User: A lysine on a strand of the cell division protein SepF sits among the largely hydrophobic residues of the site I'm looking at. How does this 79-residue minibinder engage it?

Target: MVKLFDSILGRSGPSSDDDYMELNLENFEGSATEDPATMYVKIATIADLKDTPRVKDEVYNGNIIIADIGRLKMDKIMFERVLKDLRDVARDVNGDIVGLGEQKYVVITPMSVKVSREKIGGGL

Starting binder: SVILEVKVKNFKDLIIFLALLRAAEVNYREQLAALRRAGASEEAIERLEREKMREIHRIIDRFLARARRNGDFRARRSH

The two are predicted to dock like this:
Amino acid sequence: MVKLFDSILGRSGPSSDDDYMELNLENFEGSATEDPATMYVKIATIADLKDTPRVKDEVYNGNIIIADIGRLKMDKIMFERVLKDLRDVARDVNGDIVGLGEQKYVVITPMSVKVSREKIGGGL
Amino acid sequence: SVILEVKVKNFKDLIIFLALLRAAEVNYREQLAALRRAGASEEAIERLEREKMREIHRIIDRFLARARRNGDFRARRSH
Repeated sequence: MVKLFDSILGRSGPSSDDDYMELNLENFEGSATEDPATMYVKIATIADLKDTPRVKDEVYNGNIIIADIGRLKMDKIMFERVLKDLRDVARDVNGDIVGLGEQKYVVITPMSVKVSREKIGGGL
Repeated sequence: SVILEVKVKNFKDLIIFLALLRAAEVNYREQLAALRRAGASEEAIERLEREKMREIHRIIDRFLARARRNGDFRARRSH
């Protein structure tokens, strides 16, 4: 179970500001290749089932995914199918999956995050 | 579908970020349960949801801002 968050009670980081970032950093993309052990946090949108293979590939590659699935809540069947697929990939990599904001977002973490939490027990 | 990525260079920053998201979600669920026990209107529940989602977005935006300052951030424009 992903319970690492509970051990860091009371850590309010950022101010409650309407500050959002401009997402125009594509000029920044000149160096795409990273070290083989590099981990990323990736934010993705999932609008239907065909979007899930790429998200699943990222999780298999050891990355953390924050998936916006809010569009799917209007189609209960598609929503449940996508959630099943995402839960299956989390299980396949022995990772974790959690919902945010009544499952508007889903966070999927790989085994490396889960194992670190279990080994440290609360250090994180 | 992937629109943003952040290279993880500091595992502590990642854990703090995940903890902040968790705390916000727990707080939201507690407040929602309290509103429902009090028989709050659907408008009040929707307002709480909007406020909580803005908080989650701010936590994410701060994480992204930190990553941008550190050169760990990339935005992808193609799907």

Reply: All structures and outcomes here are computed predictions rather than measurements, so real binding may differ. The binder's first strand and following loop form backbone hydrogen bonds with target M39, V41, I43 and T45, while binder E5 makes a salt bridge to that lysine, K42. Two binder helices cover target V41, I43, I64, I66, L100 and Y105.

User: The first step is V8I. Binder V8, in that loop, rests against target M39 and Y40. In the model, does the edit tighten or loosen the complex?

Reply: It loosens the modelled complex, so the start remains the running best. Isoleucine keeps those contacts and adds target V41, but the binder shifts and its S1 leaves target D51. The extra methyl group may be hard to accommodate.

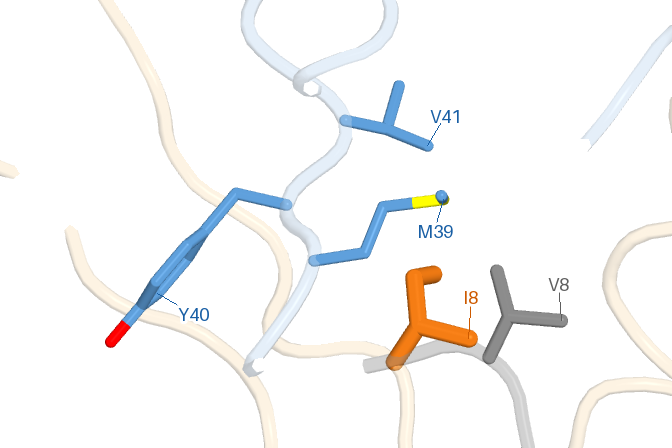
V8I beside target M39, Y40 and V41, with the old side chain gray, the new one orange and target residues blue. Dashes in these pictures mark polar contacts in a single prediction; only those that persist from model to model count as bonds in the text.

User: Binder N27, in the first helix, has no stable target contact. How does N27S change affinity?

Reply: Predicted affinity is about the same, so N27 stays. Serine finds no partner either, which may explain the indifference, although the pose moves and binder L4 picks up target L9.

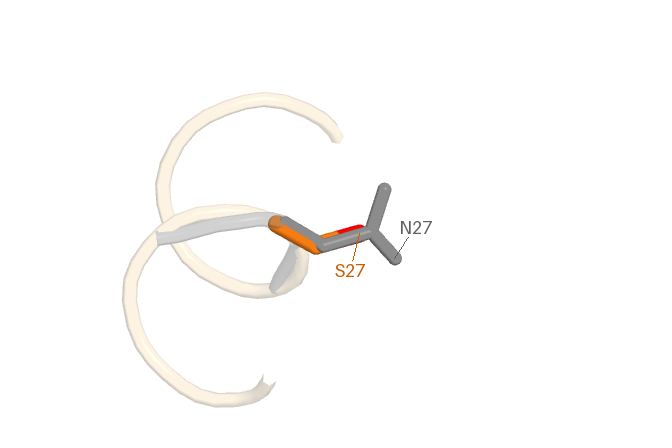
N27S, with the old binder overlaid on the new pose and no target residue near enough to draw.

User: Binder R62 in the second helix and A75 in the second strand also lack lasting contacts. Give me a call on R62N+A75G: keep, cut, or indifferent?

Reply: Cut; predicted binding worsens sharply, and the binder cannot be placed reliably. Glycine might make the strand too flexible, or asparagine might weaken the helix, but this step cannot separate them.

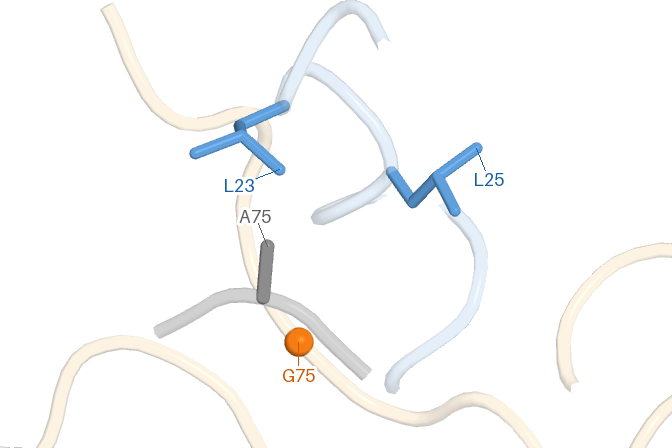
A75G overlaid on the earlier pose, near target L23 and L25.

User: Does R62A alone, at that same noncontacting position, improve binding?

Reply: No; modelled binding is neither better nor worse, and R62 stays. Alanine makes no regular contact, and binder S1 loses target D51 as the pose shifts. The arginine seems dispensable, suggesting that the previous loss came from introducing asparagine, glycine or both.

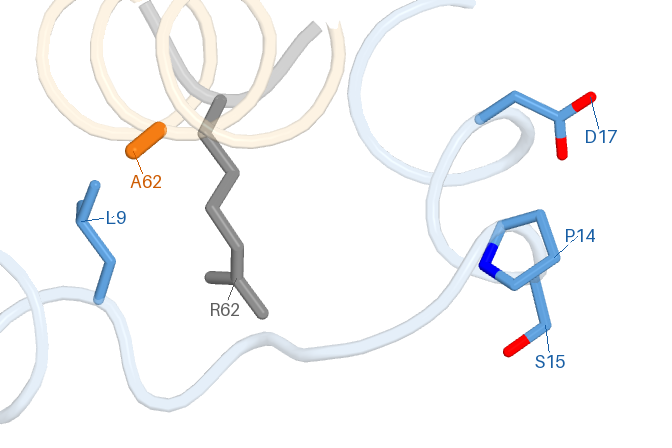
R62A with target L9, P14, S15 and D17.

User: Binder A19 in the first helix has no consistent partner, while F63 in the second lies against target V41. Does A19S+F63V tighten or loosen the complex?

Reply: It loosens the predicted complex greatly, so both edits are dropped. No dependable pose emerges. Shrinking the phenylalanine could leave a hydrophobic gap, and serine could destabilize the helix; either might be responsible.

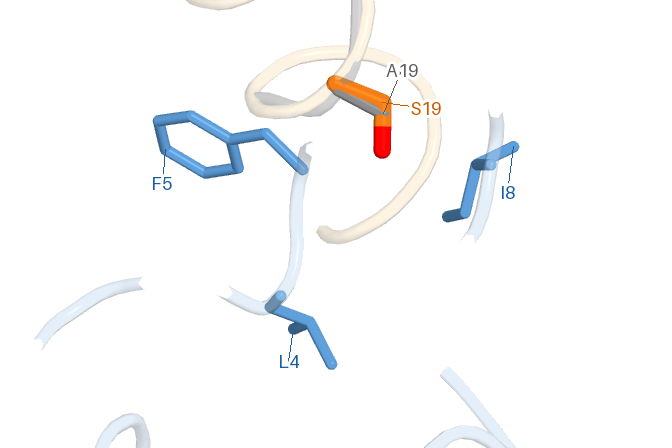
A19S superimposed on the earlier pose, with target L4, F5 and I8.

User: Binder I15, in the first helix, touches target L124. How does I15H change affinity?

Reply: It is expected to raise it, making this the running best. Histidine settles against target V113 in a shifted pose, while binder F11 loses target S116. A flat, more polar ring may suit this spot beside a target loop, though no new hydrogen bond accounts for the gain.

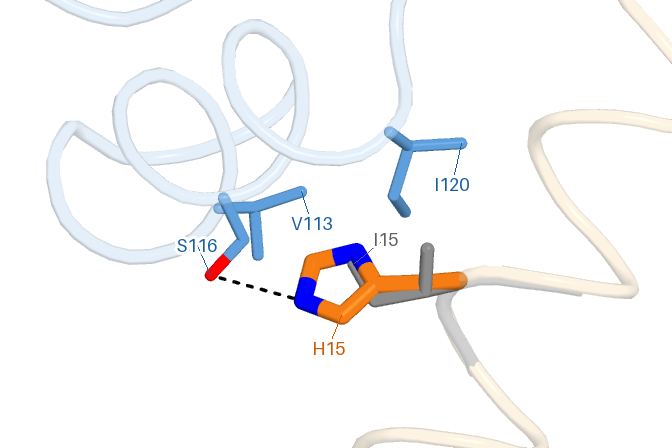
I15H with target V113, S116 and I120, the old binder overlaid on the new pose.

User: Neither binder K9, in the loop, nor K12, in the first helix, holds onto the target. Keep, cut, or indifferent on K9T+K12R?

Reply: Keep; computed binding improves, and both join I15H in the running best. Neither new residue engages the target steadily, so the contacts don't explain the gain, and neither edit can take sole credit.

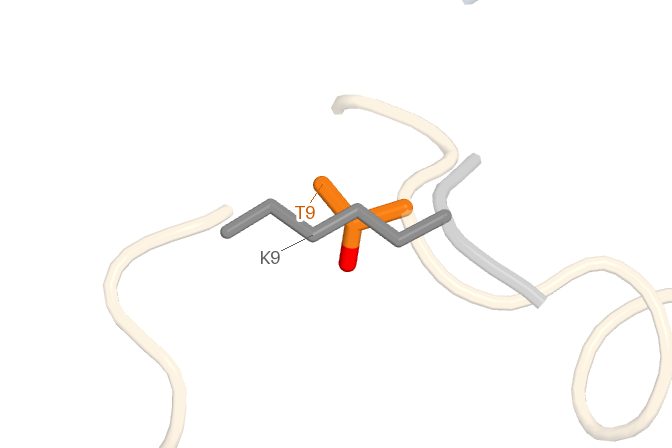
K9T, with no target residue close enough to show.

User: Binder H57, in the second helix, touches target F5 and Y105 and hydrogen-bonds to that tyrosine. Is H57L an improvement?

Reply: No, a large predicted regression, so H57 stays. Leucine loses both partners and instead meets target L4, as does binder I60. Its side chain cannot hydrogen-bond, and the new hydrophobic contacts apparently fail to replace the hold on target Y105.

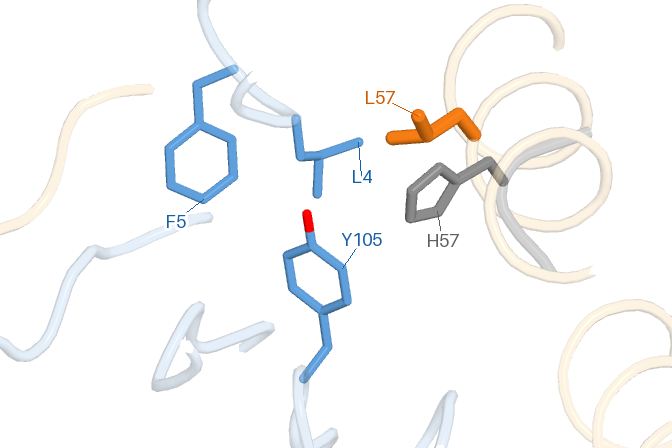
H57L among target L4, F5 and Y105.

User: Binder E5, in the first strand, lies against target Y40 and forms the salt bridge with K42. Does E5L tighten or loosen the complex?

Reply: It loosens the modelled complex severely and is discarded. The binder's placement becomes uncertain. Leucine offers similar bulk without the negative charge, which suggests that pairing with the lysine helps position the strand.

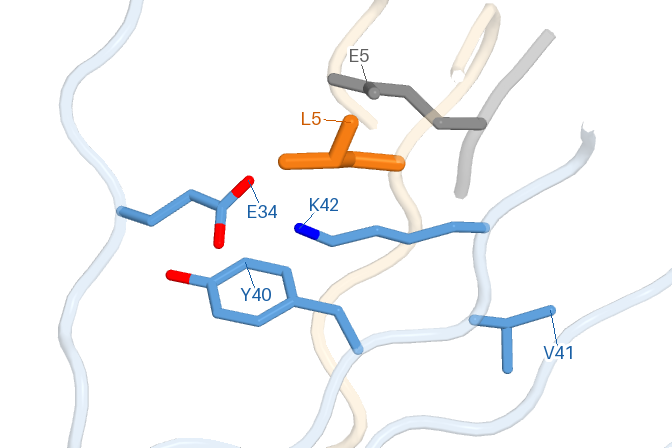
E5L with target E34, Y40, V41 and K42.

User: Along that strand, binder V6 shares a backbone hydrogen bond with target V41, and binder K7 leans on target T38 and Y40. How does V6F+K7W change affinity?

Reply: Predicted affinity falls steeply, so neither is kept. There is no trustworthy pose to inspect. Large aromatic side chains may disrupt the strand pairing, but their separate effects are unresolved here.

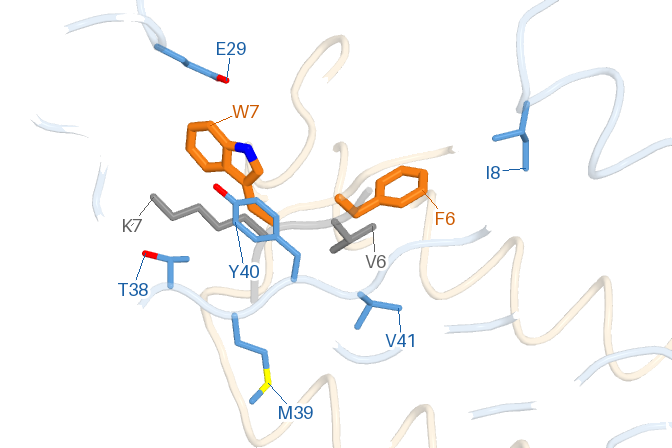
V6F+K7W laid over the earlier pose, with target residues including T38, M39, Y40 and V41.

User: Binder L64, in the second helix, nestles against target I8 and I43. What's the call on L64A?

Reply: Cut; modelled binding is much worse. Alanine loses both contacts and the pose changes. Its lone methyl group is probably too short to reach the hydrophobic surface that leucine covers.

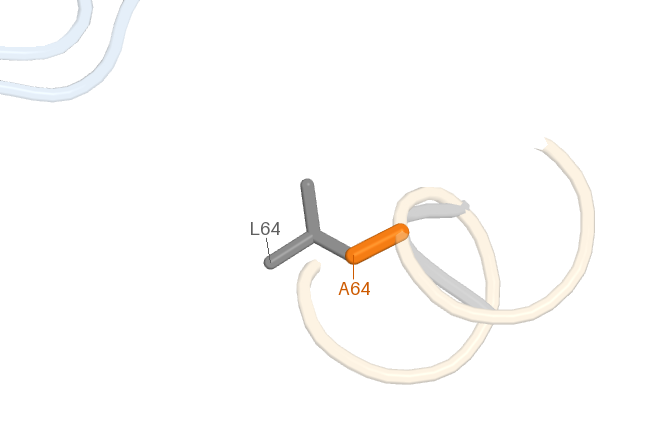
L64A, with the old binder superimposed on the new pose and no target residue within drawing range.

User: Binder Y28, in the first helix, contacts target G101 and E102, while binder R74, in the second strand, grazes target E26. Does Y28L+R74Y improve binding?

Reply: No; predicted binding is essentially level, and the running best stands. Leucine retains only target G101, and the new tyrosine brushes target F28. Elsewhere, binder I3 reaches target I8, binder L32 meets target E102, and binder H57 hydrogen-bonds to target D6. Gains and losses may cancel.

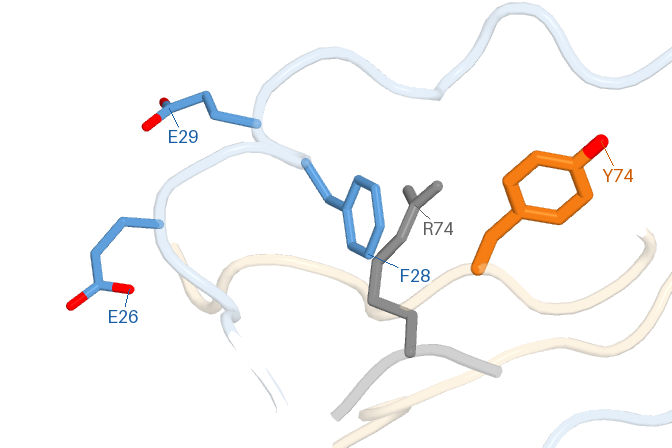
R74Y near target E26, F28 and E29.

User: Binder F17, in the first helix, sits on target I66; binder R54, in the second, has no regular partner. Does F17G+R54K tighten or loosen the complex?

Reply: It loosens the computed complex markedly, so both are dropped. The binder moves, and neither new residue holds a target contact. Glycine is the likelier cause, since it removes a hydrophobic ring and tends to destabilize helices, but its effect isn't isolated.

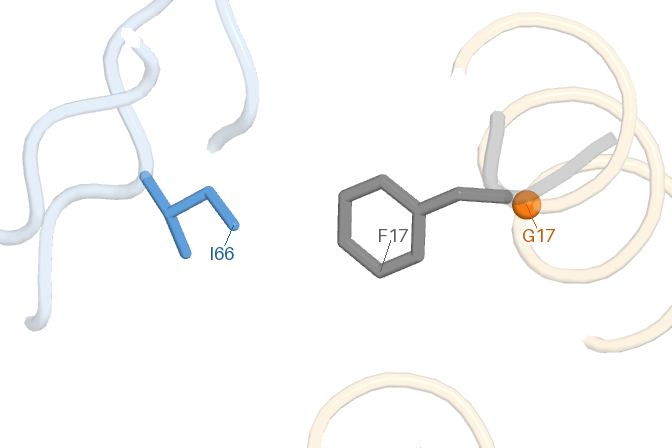
F17G beside target I66.

User: Back to binder K7, which lies along target T38 and Y40. How does K7F alone change affinity?

Reply: It is predicted to lower it greatly, so lysine stays. No convincing bound arrangement appears. An aromatic here is thus enough to hurt the prediction without V6F. Both phenylalanine and tryptophan may lack the flexibility or charge that this position needs.

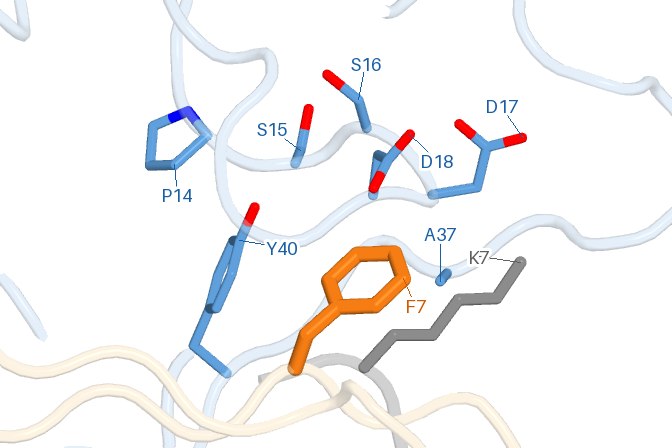
K7F with target residues including D17, D18, A37 and Y40.

User: E5R reverses the charge of the binder glutamate that touches target Y40 and pairs with K42. Keep, cut, or indifferent?

Reply: Cut; expected binding is far weaker. In a shifted pose, arginine touches target F28, E34, Y40 and K42 and forms a salt bridge with E34, while binder Y28 loses target G101. It also puts positive charge beside target K42. Together with E5L, this suggests that the original charge pair matters more than added contacts.

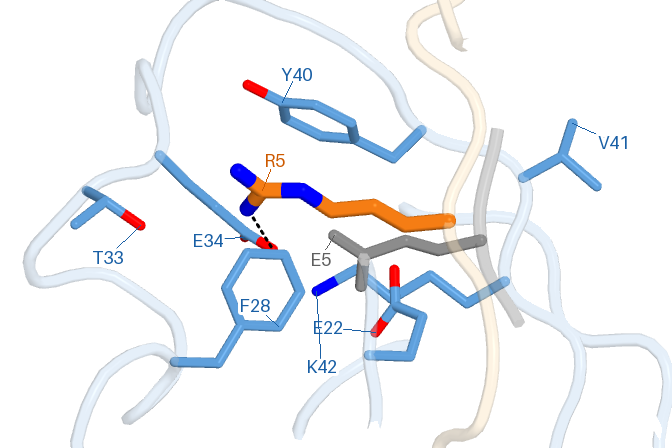
E5R with target residues including F28, E34, Y40 and K42.

User: Binder V8 touches target M39 and Y40, with a backbone hydrogen bond to M39. Is V8T an improvement?

Reply: No, a major regression in the model, so valine stays. The pose is no longer well defined. Threonine has nearly valine's shape but swaps a methyl for a hydroxyl. Taken with V8I, that points to a position sensitive to both polarity and size.

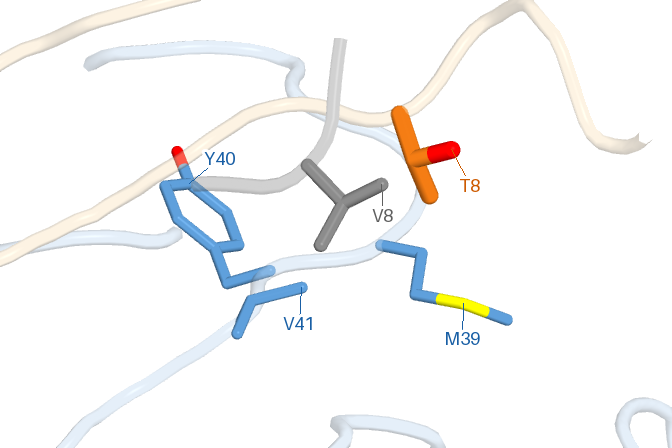
V8T next to target M39, Y40 and V41.

User: Binder S78, in the second strand, has no persistent target contact. Does S78V tighten or loosen the complex?

Reply: It tightens the predicted complex and enters the running best. The pose adjusts, valine rests against target R54, and binder I3 gains target K42 and R54. Valine favors strands and can pack along the nonpolar part of an arginine, so either property may help.

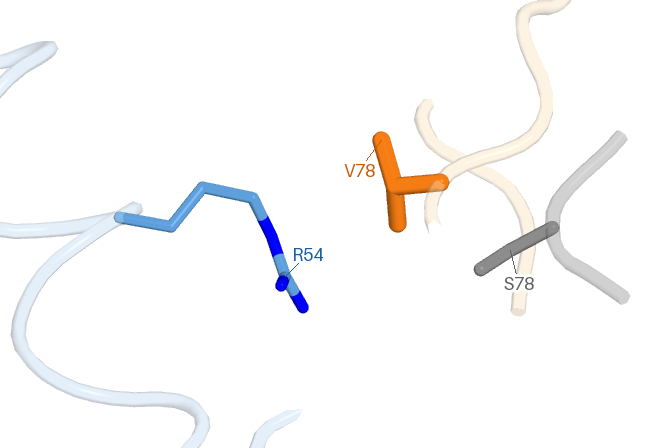
S78V beside target R54, with the old binder overlaid on the new pose.

User: Which design comes out best overall?

Reply: The one carrying K9T+K12R+I15H+S78V. Its predicted binding is far better than the start's, and its interface is modelled with confidence.

Final binder: SVILEVKVTNFRDLHIFLALLRAAEVNYREQLAALRRAGASEEAIERLEREKMREIHRIIDRFLARARRNGDFRARRVH

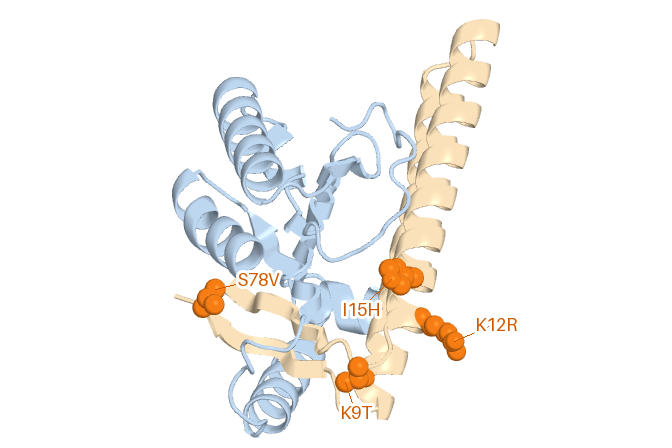
The whole final complex, with the target pale blue, the binder pale orange and side chains that differ from the start as orange spheres.

User: What does this target want from a binder?

Reply: The predictions favor a binder strand paired with the target backbone from M39 to I43. Along that stretch, they prefer acidic binder E5 opposite target K42, flexible K7 against target Y40, and compact, nonpolar V8 against target M39.

On the binder's helices, they favor H57 hydrogen-bonding to target Y105 and a hydrophobic side chain as long as L64 over target I43. Binder F17 and F63, covering target I66 and V41 respectively, also look worth preserving, though that evidence comes from paired edits. Around this core, the model prefers histidine at binder position 15, valine at 78 against target R54, and T9 with R12 as a pair.

The edits to avoid, by these predictions, are those that remove or reverse the charge of binder E5, put an aromatic at 7, make 8 larger or polar, trade the hydrogen bond at 57 for hydrophobic contact, or trim the helices' large hydrophobic side chains at 17, 63 and 64.